# Variants of a minibinder against actin-related protein 2/3 complex subunit 3

The target is actin-related protein 2/3 complex subunit 3: MPAYHSNLMDTNTKLVGNMALLPLKTQFKGPAPKETKDSDIIDEAIYYFKANVFFKNYEIKNEADRTLIYITLYISECLKKLQKCSNRNQGEKEMYTLGITNFPIPGEPGFPLNAMYAKPVDKQEEETMRAYLQQLRQETGLRLCDKVFDPQTDKPSKWWLCFVKKQFMNKSLSAPGQ

The starting binder is: PDYLRELRRALARLETASEEDREEAEDAFLEAFFNALDRLIENLPEPEDDEEWRFFERMADRYNALVERRERRRRQ

Backbone model:
Amino acid sequence: MPAYHSNLMDTNTKLVGNMALLPLKTQFKGPAPKETKDSDIIDEAIYYFKANVFFKNYEIKNEADRTLIYITLYISECLKKLQKCSNRNQGEKEMYTLGITNFPIPGEPGFPLNAMYAKPVDKQEEETMRAYLQQLRQETGLRLCDKVFDPQTDKPSKWWLCFVKKQFMNKSLSAPGQ
Amino acid sequence: PDYLRELRRALARLETASEEDREEAEDAFLEAFFNALDRLIENLPEPEDDEEWRFFERMADRYNALVERRERRRRQ
Repeated sequence: MPAYHSNLMDTNTKLVGNMALLPLKTQFKGPAPKETKDSDIIDEAIYYFKANVFFKNYEIKNEADRTLIYITLYISECLKKLQKCSNRNQGEKEMYTLGITNFPIPGEPGFPLNAMYAKPVDKQEEETMRAYLQQLRQETGLRLCDKVFDPQTDKPSKWWLCFVKKQFMNKSLSAPGQ
Repeated sequence: PDYLRELRRALARLETASEEDREEAEDAFLEAFFNALDRLIENLPEPEDDEEWRFFERMADRYNALVERRERRRRQ
């Protein structure tokens, strides 16, 4: 079924597991190459989020979609935390903490999509994957604070918080069992 | 907004379709749903009111239900 898919996959894109290791516009340290274009996979995921989050069924077209899915699921985790924040400063502190939280990676118990993601083949790939996913989380959380907090009121916009209860693919990074 | 009008028209067609026309009406609804989402993300100013938001929520629910029903029929 149609949905919003990543346009960033090409023949030279490196992988970690079966996820695309796409360039990022970020100052957070990690294995992502520096993105020199105006837009990266995090921009793409945020742009699609308000549409993609409605889908219970999402067909993975390529490895960039797996990276897009991860960011989309993480945006939902960010919104859950940001709804409880009184102002942007508190939101930024919460996003810092959430970004360095040790979420399960593909192959580990608690990762919500193990059937569709490849585990790392060795310790080095595991370390790269973990660092890349942390880099994704750190940058996503930072950018969301810029989008979510209303500059007039310094409070989270209701037009972001209305998605807090939506669950992309019926999955959550915060663990199925909680 | 015009994107919601087309979606409402497709919904009405789906709700009144004969058995013979149902699959075509379903395809039209799916197309209208994605066109509305395209407009929403491309023209994101926020929804004008809660009714537009609740309408989108209902249309997403109908989309997901339609997909699930088609998957069940394909597997029979």

All structures and outcomes here are computed predictions, not laboratory measurements.

1. Glycine in place of the binder's Glu46, with glutamine in place of Val67: a probable improvement. Glu46, in a loop, hydrogen-bonds to and rests against target Trp159, whereas glycine only grazes Trp159 and Lys158. In helix 3, position 67 trades target Met1 for Asn57, a reasonable neighbour for a polar amide. The binder also shifts, bringing its Leu30 onto target Phe55 and its Phe33 onto target Ala51 and Phe54, although binder Phe34, Leu37 and Asp38 lose contacts. The new hydrophobic packing may outweigh those losses. Both replacements enter the baseline, the best design so far.

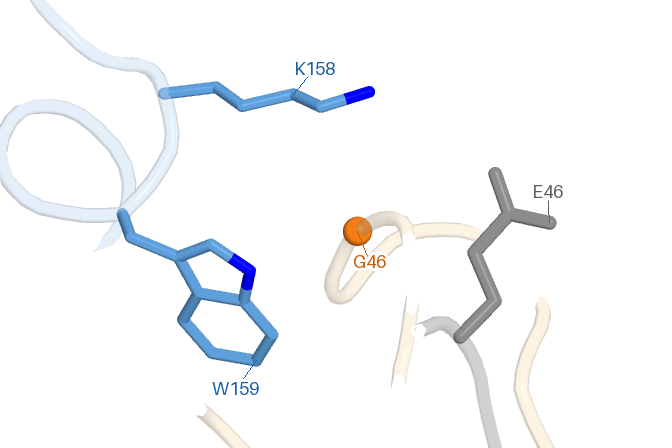
Glycine in place of Glu46 near target Lys158 and Trp159, with the old binder laid onto the new pose, the old side chain gray, the new residue orange and the target's residues blue. Throughout, dashed lines are the polar contacts of just the one model drawn; the text counts only contacts that most of the models share.

2. Glycine in place of Asp27 is predicted to improve affinity for the target. Neither residue at this helix 2 position keeps up any contact with the target, so the contacts do not explain the gain. Gly27 joins the baseline.

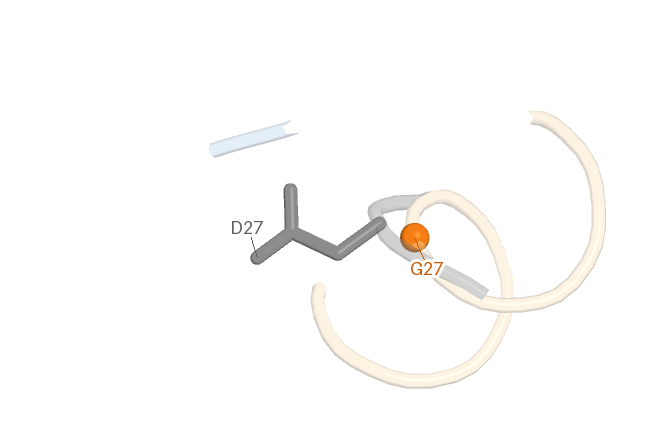
Glycine in place of Asp27, with no target residue near enough to be drawn.

3. Phenylalanine in place of Leu30, with glycine in place of Leu44, leaves the modelled hold on the target looser than the baseline's. Leu30, in helix 2, lies against target Pro2, Tyr4 and Phe55; the ring keeps Pro2 and Tyr4 but exchanges Phe55 for Ala3. In the binder's loop, Leu44 has both packing and a backbone hydrogen bond with target Trp159, which glycine hardly reaches. Either loss of aromatic contact could be responsible, and the baseline stands.

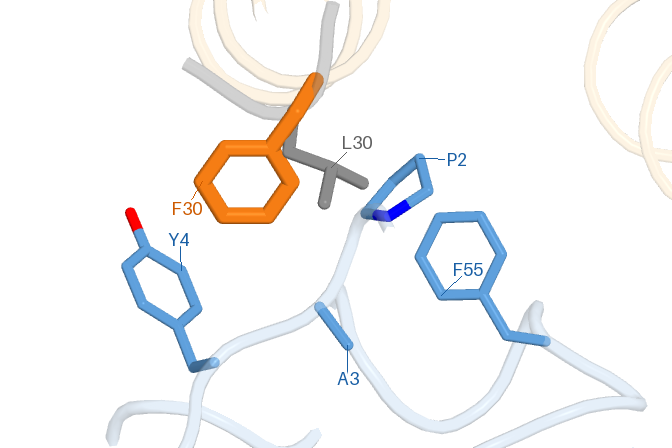
Phenylalanine in place of Leu30, beside target Pro2, Ala3, Tyr4 and Phe55.

4. Aspartate in place of Phe34, with glutamine in place of Asn64: probably a large impairment. In the baseline, Phe34 in helix 2 covers target Tyr4 and Ala51, while Asn64 in helix 3 hydrogen-bonds to the backbone of target Phe54 and Lys56. The mutant cannot be placed reliably on the target, so its contacts are unknown. A charge on a nonpolar patch and an overlong amide are both plausible causes. Neither is kept.

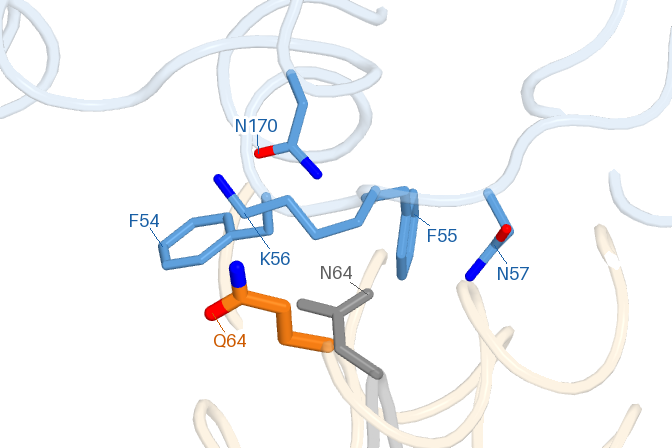
Glutamine in place of Asn64, laid onto the earlier pose, with target Phe54, Phe55, Lys56, Asn57 and Asn170.

5. Alanine in place of Pro47 is expected to weaken affinity sharply. This loop proline nestles against target Lys158, Trp159 and Cys162, and alanine has no lasting contact at all. Binder Leu44 also loses its hydrogen bond to target Trp159, and binder Trp53 its packing there, though some contacts form elsewhere. The proline ring probably supplies both a nonpolar surface and a rigid loop shape, and it stays.

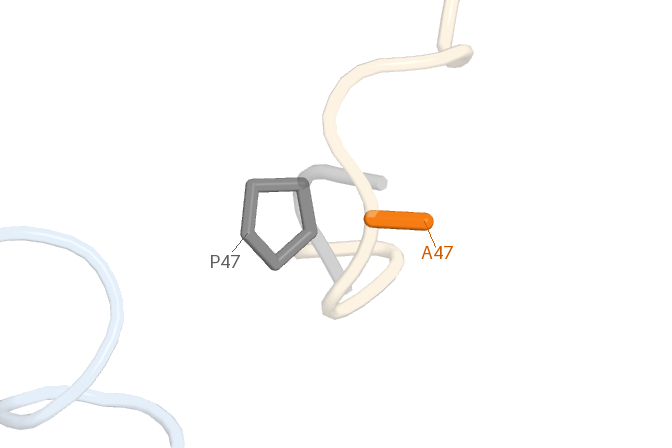
Alanine in place of Pro47, with the old binder laid onto the new pose and no target residue close enough to show.

6. Glycine in place of Leu44, with alanine in place of Phe56, makes the predicted grip much looser. Gly44 again only brushes target Trp159, and shortening Phe56 in helix 3 removes its contact with target Phe54. A new salt bridge from binder Asp38 to target Lys50 and some added packing do not rescue the mutant. Stripping cover from two target aromatics is the likely cost, so both replacements are dropped.

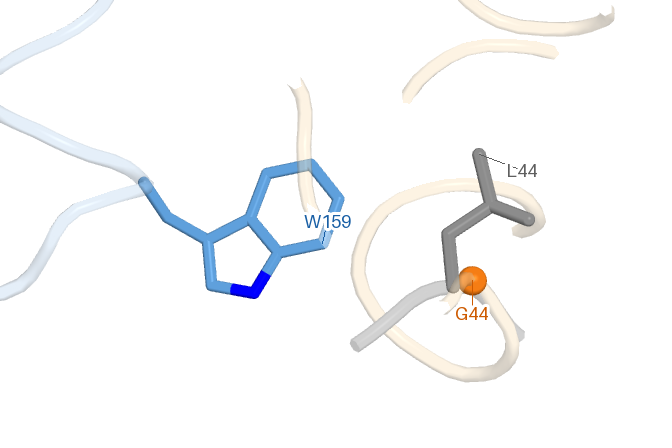
Glycine in place of Leu44, next to target Trp159.

7. Tryptophan in place of Leu30, with leucine in place of Gly46: a probable major setback. The indole spreads over target Met1, Pro2, Ala3 and Phe55 but gives up Tyr4. Leu46 reaches target Lys158, while nearby binder Leu44 loses its backbone hydrogen bond to target Trp159. The extra bulk may fit poorly at either site, and the baseline is unchanged.

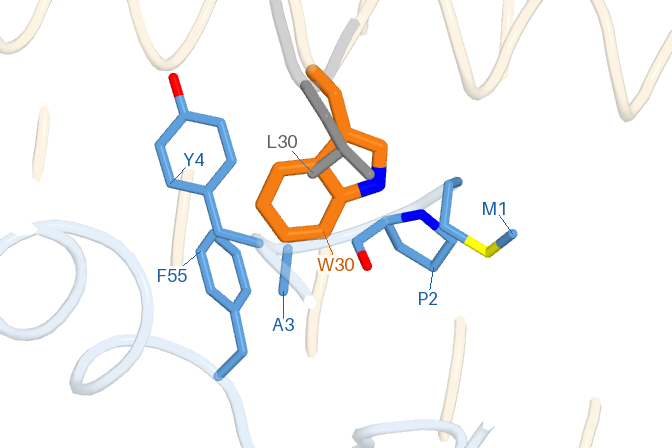
Tryptophan in place of Leu30, among target Met1, Pro2, Ala3, Tyr4 and Phe55.

8. Alanine in place of Gly46, with aspartate in place of Glu57, greatly weakens computed affinity. Ala46 meets target Lys158, where glycine only skims Trp159, and Asp57 in helix 3 preserves the salt bridge to target Lys166. Binder Trp53 exchanges target Phe163 for Cys162. These modest changes do not explain so large a drop, though the loop may need glycine's flexibility, or the shorter acid may pull helix 3 out of position. Neither replacement is retained.

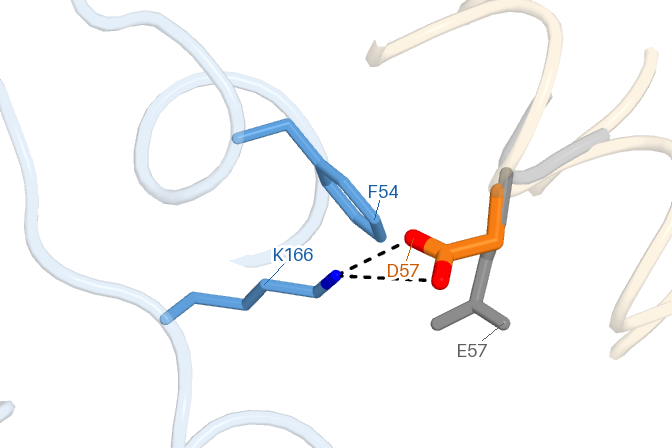
Aspartate in place of Glu57, with target Phe54 and Lys166.

9. Isoleucine in place of Phe33, with tyrosine in place of Pro47, leaves the expected hold far looser. In the baseline, Phe33 in helix 2 spans target Ala51, Phe54 and Phe55, and Pro47 seats the loop on target Lys158, Trp159 and Cys162. No trustworthy bound arrangement emerges for the mutant, which is set aside. Losing the proline already hurts in mutant 5, but the smaller, branched isoleucine may contribute too.

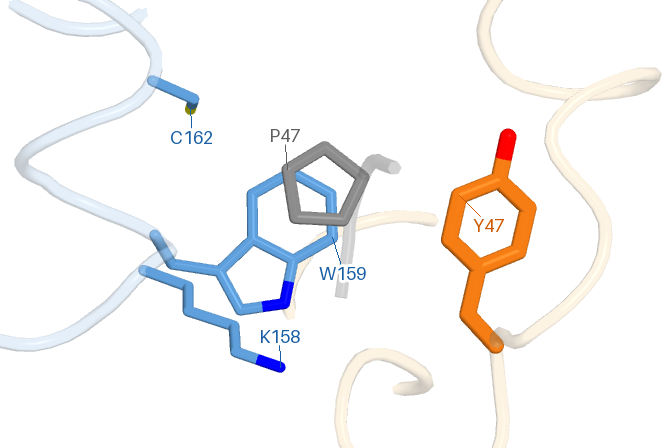
Tyrosine in place of Pro47, laid onto the earlier pose beside target Lys158, Trp159 and Cys162.

10. Valine in place of Leu40: probably a severe impairment. Both side chains, in helix 2, make only glancing contact with target Trp159, and binder Phe34 even gains target Ala3, so the interface offers no clear reason. Valine is shorter and less suited to helices, which might disturb the binder's own fold. Leu40 remains.

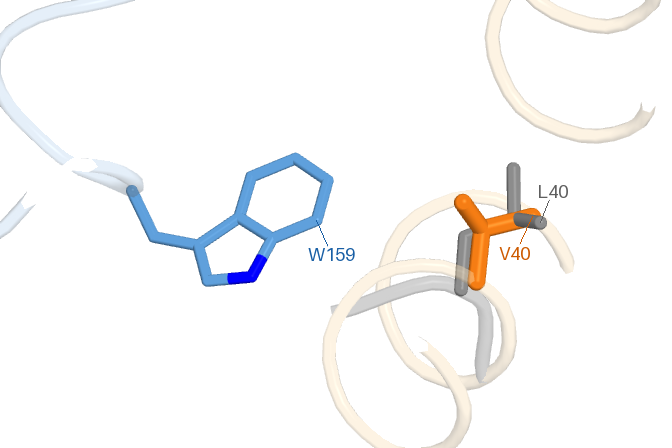
Valine in place of Leu40, near target Trp159.

11. Isoleucine in place of Phe34, with leucine in place of Trp53, is predicted to cut affinity substantially. Ile34 loses target Ala51 and scarcely meets Tyr4. Trp53, in helix 3, bridges target Phe54, Trp159 and Phe163, whereas leucine reaches only Cys162. Binder Asn64 also loses its hydrogen bond to target Lys56, which gains a salt bridge with binder Asp61. Both replacements are hydrophobic, suggesting that size and shape matter at one or both sites. The baseline keeps its rings.

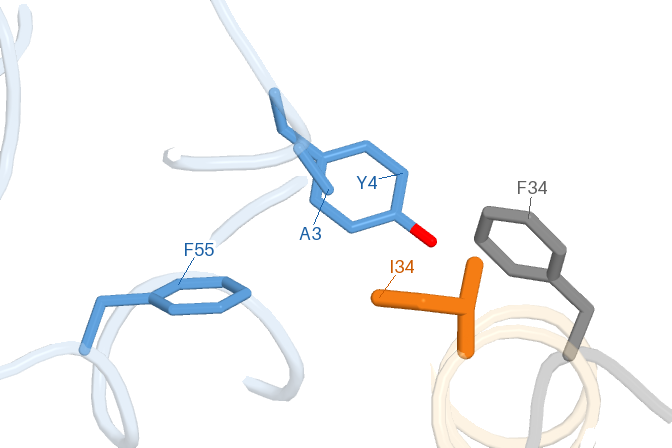
Isoleucine in place of Phe34 near target Ala3, Tyr4 and Phe55, with the old binder laid onto the new pose.

12. Histidine in place of Phe34, with aspartate in place of Gly46, loosens the modelled hold considerably. Position 34 moves from target Tyr4 and Ala51 to Pro2, and Asp46 settles against target Trp159. The binder shifts, taking its Leu30 off target Phe55 and its Phe33 off target Phe54 and Phe55. The contacts resemble those of the starting design, which also has an acid at 46, so that residue may favor the poorer placement, although histidine's share cannot be separated. Neither carries forward.

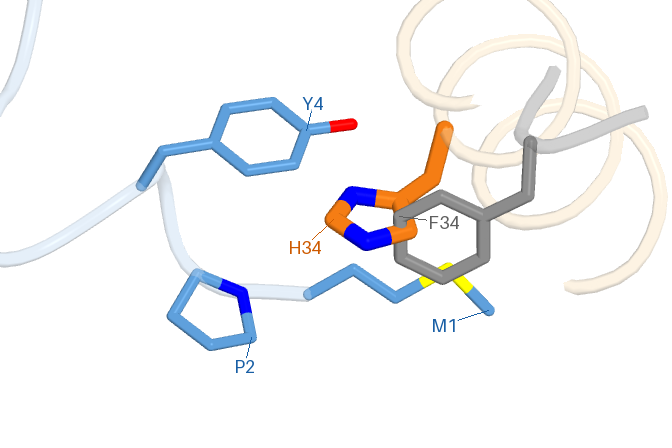
Histidine in place of Phe34 near target Met1, Pro2 and Tyr4, with the old binder laid onto the new pose.

13. Methionine in place of Phe33, with glutamine in place of Asn64: a probable large loss. Met33 retains target Phe55 but not Ala51 or Phe54. Gln64 leans on target Phe55 without asparagine's hydrogen bonds to the target backbone, and binder Leu30, Trp53 and Ala60 each lose an aromatic partner. One extra methylene may put the amide out of register, consistent with mutant 4, but neither mutant isolates it. The baseline stays.

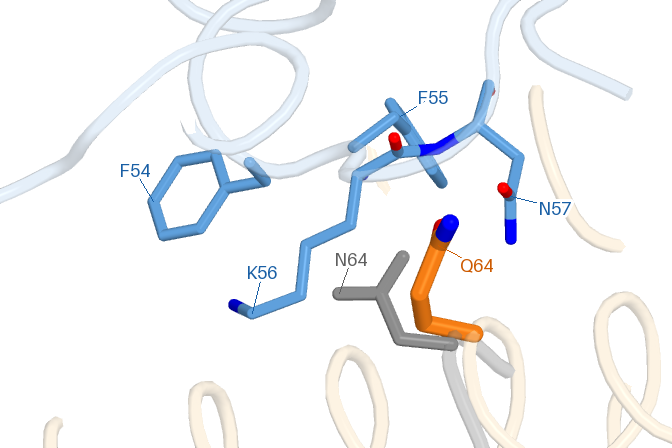
Glutamine in place of Asn64, alongside target Phe54, Phe55, Lys56 and Asn57.

14. Leucine in place of Tyr63, with tyrosine in place of Leu66, improves predicted affinity. Both sit in helix 3. Leu63 keeps tyrosine's contact with target Phe55 and adds Pro2, while position 66 has no stable target contact before or after. Binder Leu14 now meets target Pro2, and binder Glu26 rests on target Met1 and hydrogen-bonds to its backbone, although the hydrogen bond from binder Leu44 to target Trp159 goes. The smaller residue at 63 may make room for the target's N-terminus, but an indirect effect of Tyr66 is also possible. Both join the baseline.

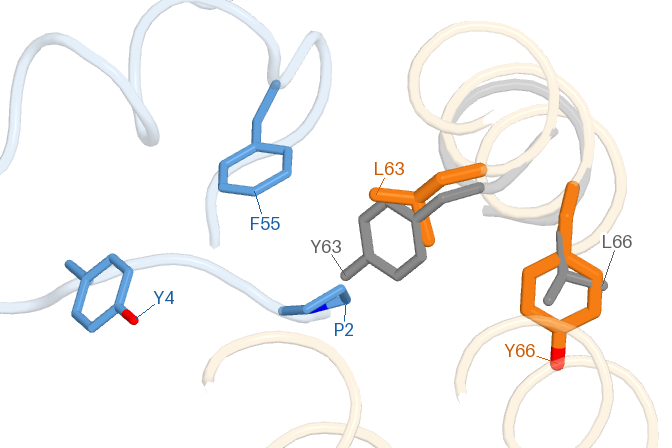
Leucine in place of Tyr63 and tyrosine in place of Leu66, with target Pro2, Tyr4 and Phe55.

15. Arginine in place of Leu30 leaves the computed hold much looser than the new baseline's. Leu30 now contacts target Pro2, Ala3, Tyr4 and Phe55, with a backbone hydrogen bond to Tyr4. Arginine keeps only the packing against Pro2 and Tyr4. Binder Leu14 also leaves target Pro2, and binder Phe34 and Asp38 leave target Lys50. A long, charged side chain seems ill suited to this largely nonpolar niche, and it is rejected.

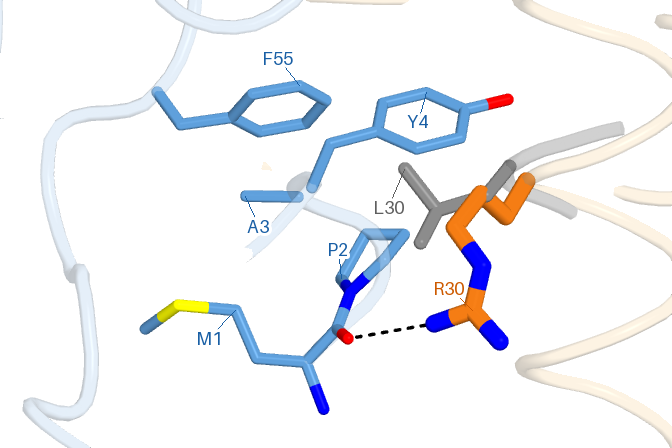
Arginine in place of Leu30, among target Met1, Pro2, Ala3, Tyr4 and Phe55.

16. Phenylalanine in place of Leu30, this time alone: probably a large impairment. The ring loses all of leucine's partners and touches only target Met1, while binder Leu14 and Glu26 lose their contacts with target Pro2 and Met1, respectively. Since phenylalanine is also hydrophobic, shape is the likely problem, in keeping with mutants 3 and 7. Leu30 stays.

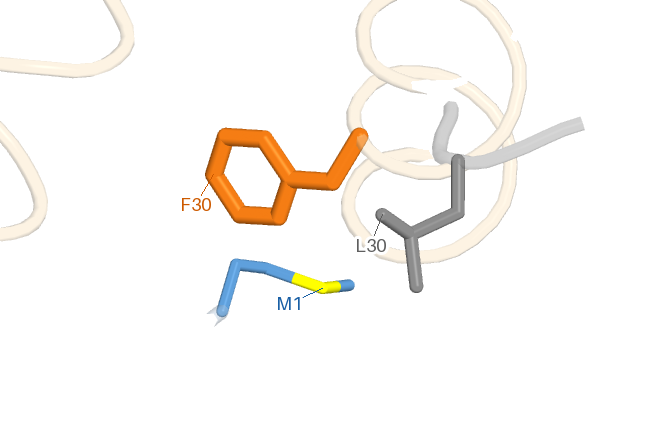
Phenylalanine in place of Leu30 beside target Met1, with the old binder laid onto the new pose.

17. Lysine in place of Leu14, with serine in place of Phe29, is expected to weaken affinity severely. In the baseline, Leu14 in helix 1 and Phe29 in helix 2 both touch target Pro2, and Phe29 also meets target Phe55. The mutant's position on the target is too uncertain to interpret. Polar residues here could spoil the seat for target Pro2 or the packing between the binder's helices. Neither is adopted.

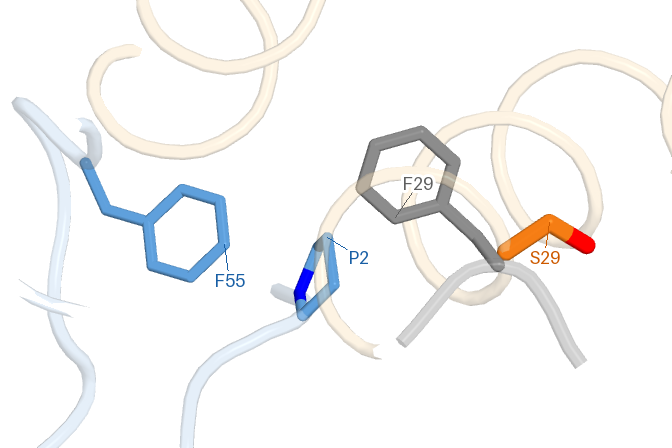
Serine in place of Phe29, laid onto the earlier pose with target Pro2 and Phe55.

18. Tyrosine in place of Leu37 makes the predicted hold far looser. Leu37, in helix 2, fits against target Lys50 and Ala51, and with tyrosine there is no dependable model of the complex. The larger ring and its hydroxyl probably lack room against the target helix, so leucine is retained.

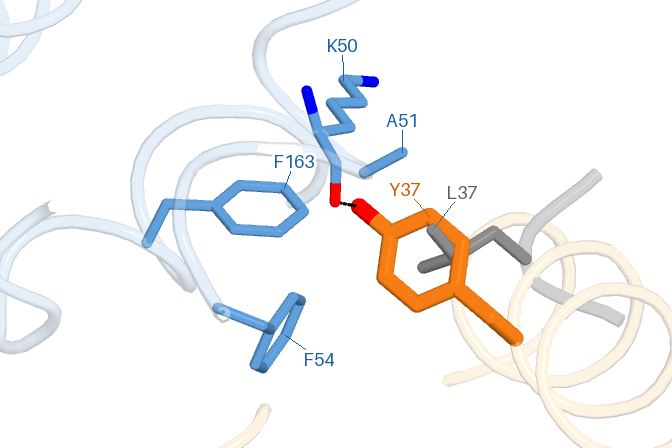
Tyrosine in place of Leu37, laid onto the earlier pose with target Lys50, Ala51, Phe54 and Phe163.

The best design overall is mutant 14, which carries Gly27, Gly46, Leu63, Tyr66 and Gln67. It has a confidently modelled interface and is predicted to bind far better than the start: PDYLRELRRALARLETASEEDREEAEGAFLEAFFNALDRLIENLPGPEDDEEWRFFERMADRLNAYQERRERRRRQ

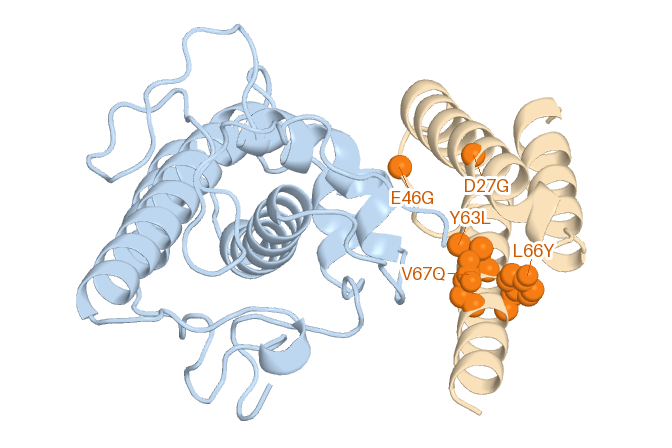
The final complex, with the target pale blue, the binder pale orange and the side chains that differ from the start as orange spheres.

The predictions favor a binder that lays closely fitted nonpolar side chains over three parts of this target. At the target's N-terminus, binder Leu14, Phe29, Leu30 and Leu63 gather around Pro2, and binder Glu26 hydrogen-bonds to the backbone of target Met1. Position 30 prefers leucine to either arginine or phenylalanine, each tested alone.

Along target Lys50 to Phe55, the favored binder has aromatics at 33, 34, 53 and 56, and leucine rather than tyrosine at 37. The case for the aromatics rests on paired replacements. Around target Trp159, the clearest preference is for binder Pro47, with Leu44 and a flexible Gly46 again supported only by pairs. Polar contacts complete the interface: the short amide of binder Asn64 meets the backbone of target Phe54 and Lys56, and binder Asp38, Glu48 and Glu57 pair with target Lys50, Lys158 and Lys166, respectively.

The predictions disfavor putting charged or polar groups on the nonpolar patches, enlarging the leucines at 30 and 37, and trimming the rings that cover target Phe54. They also favor the binder's Gly27 and Leu40 despite little or no target contact, so avoid assuming that such positions are free to change.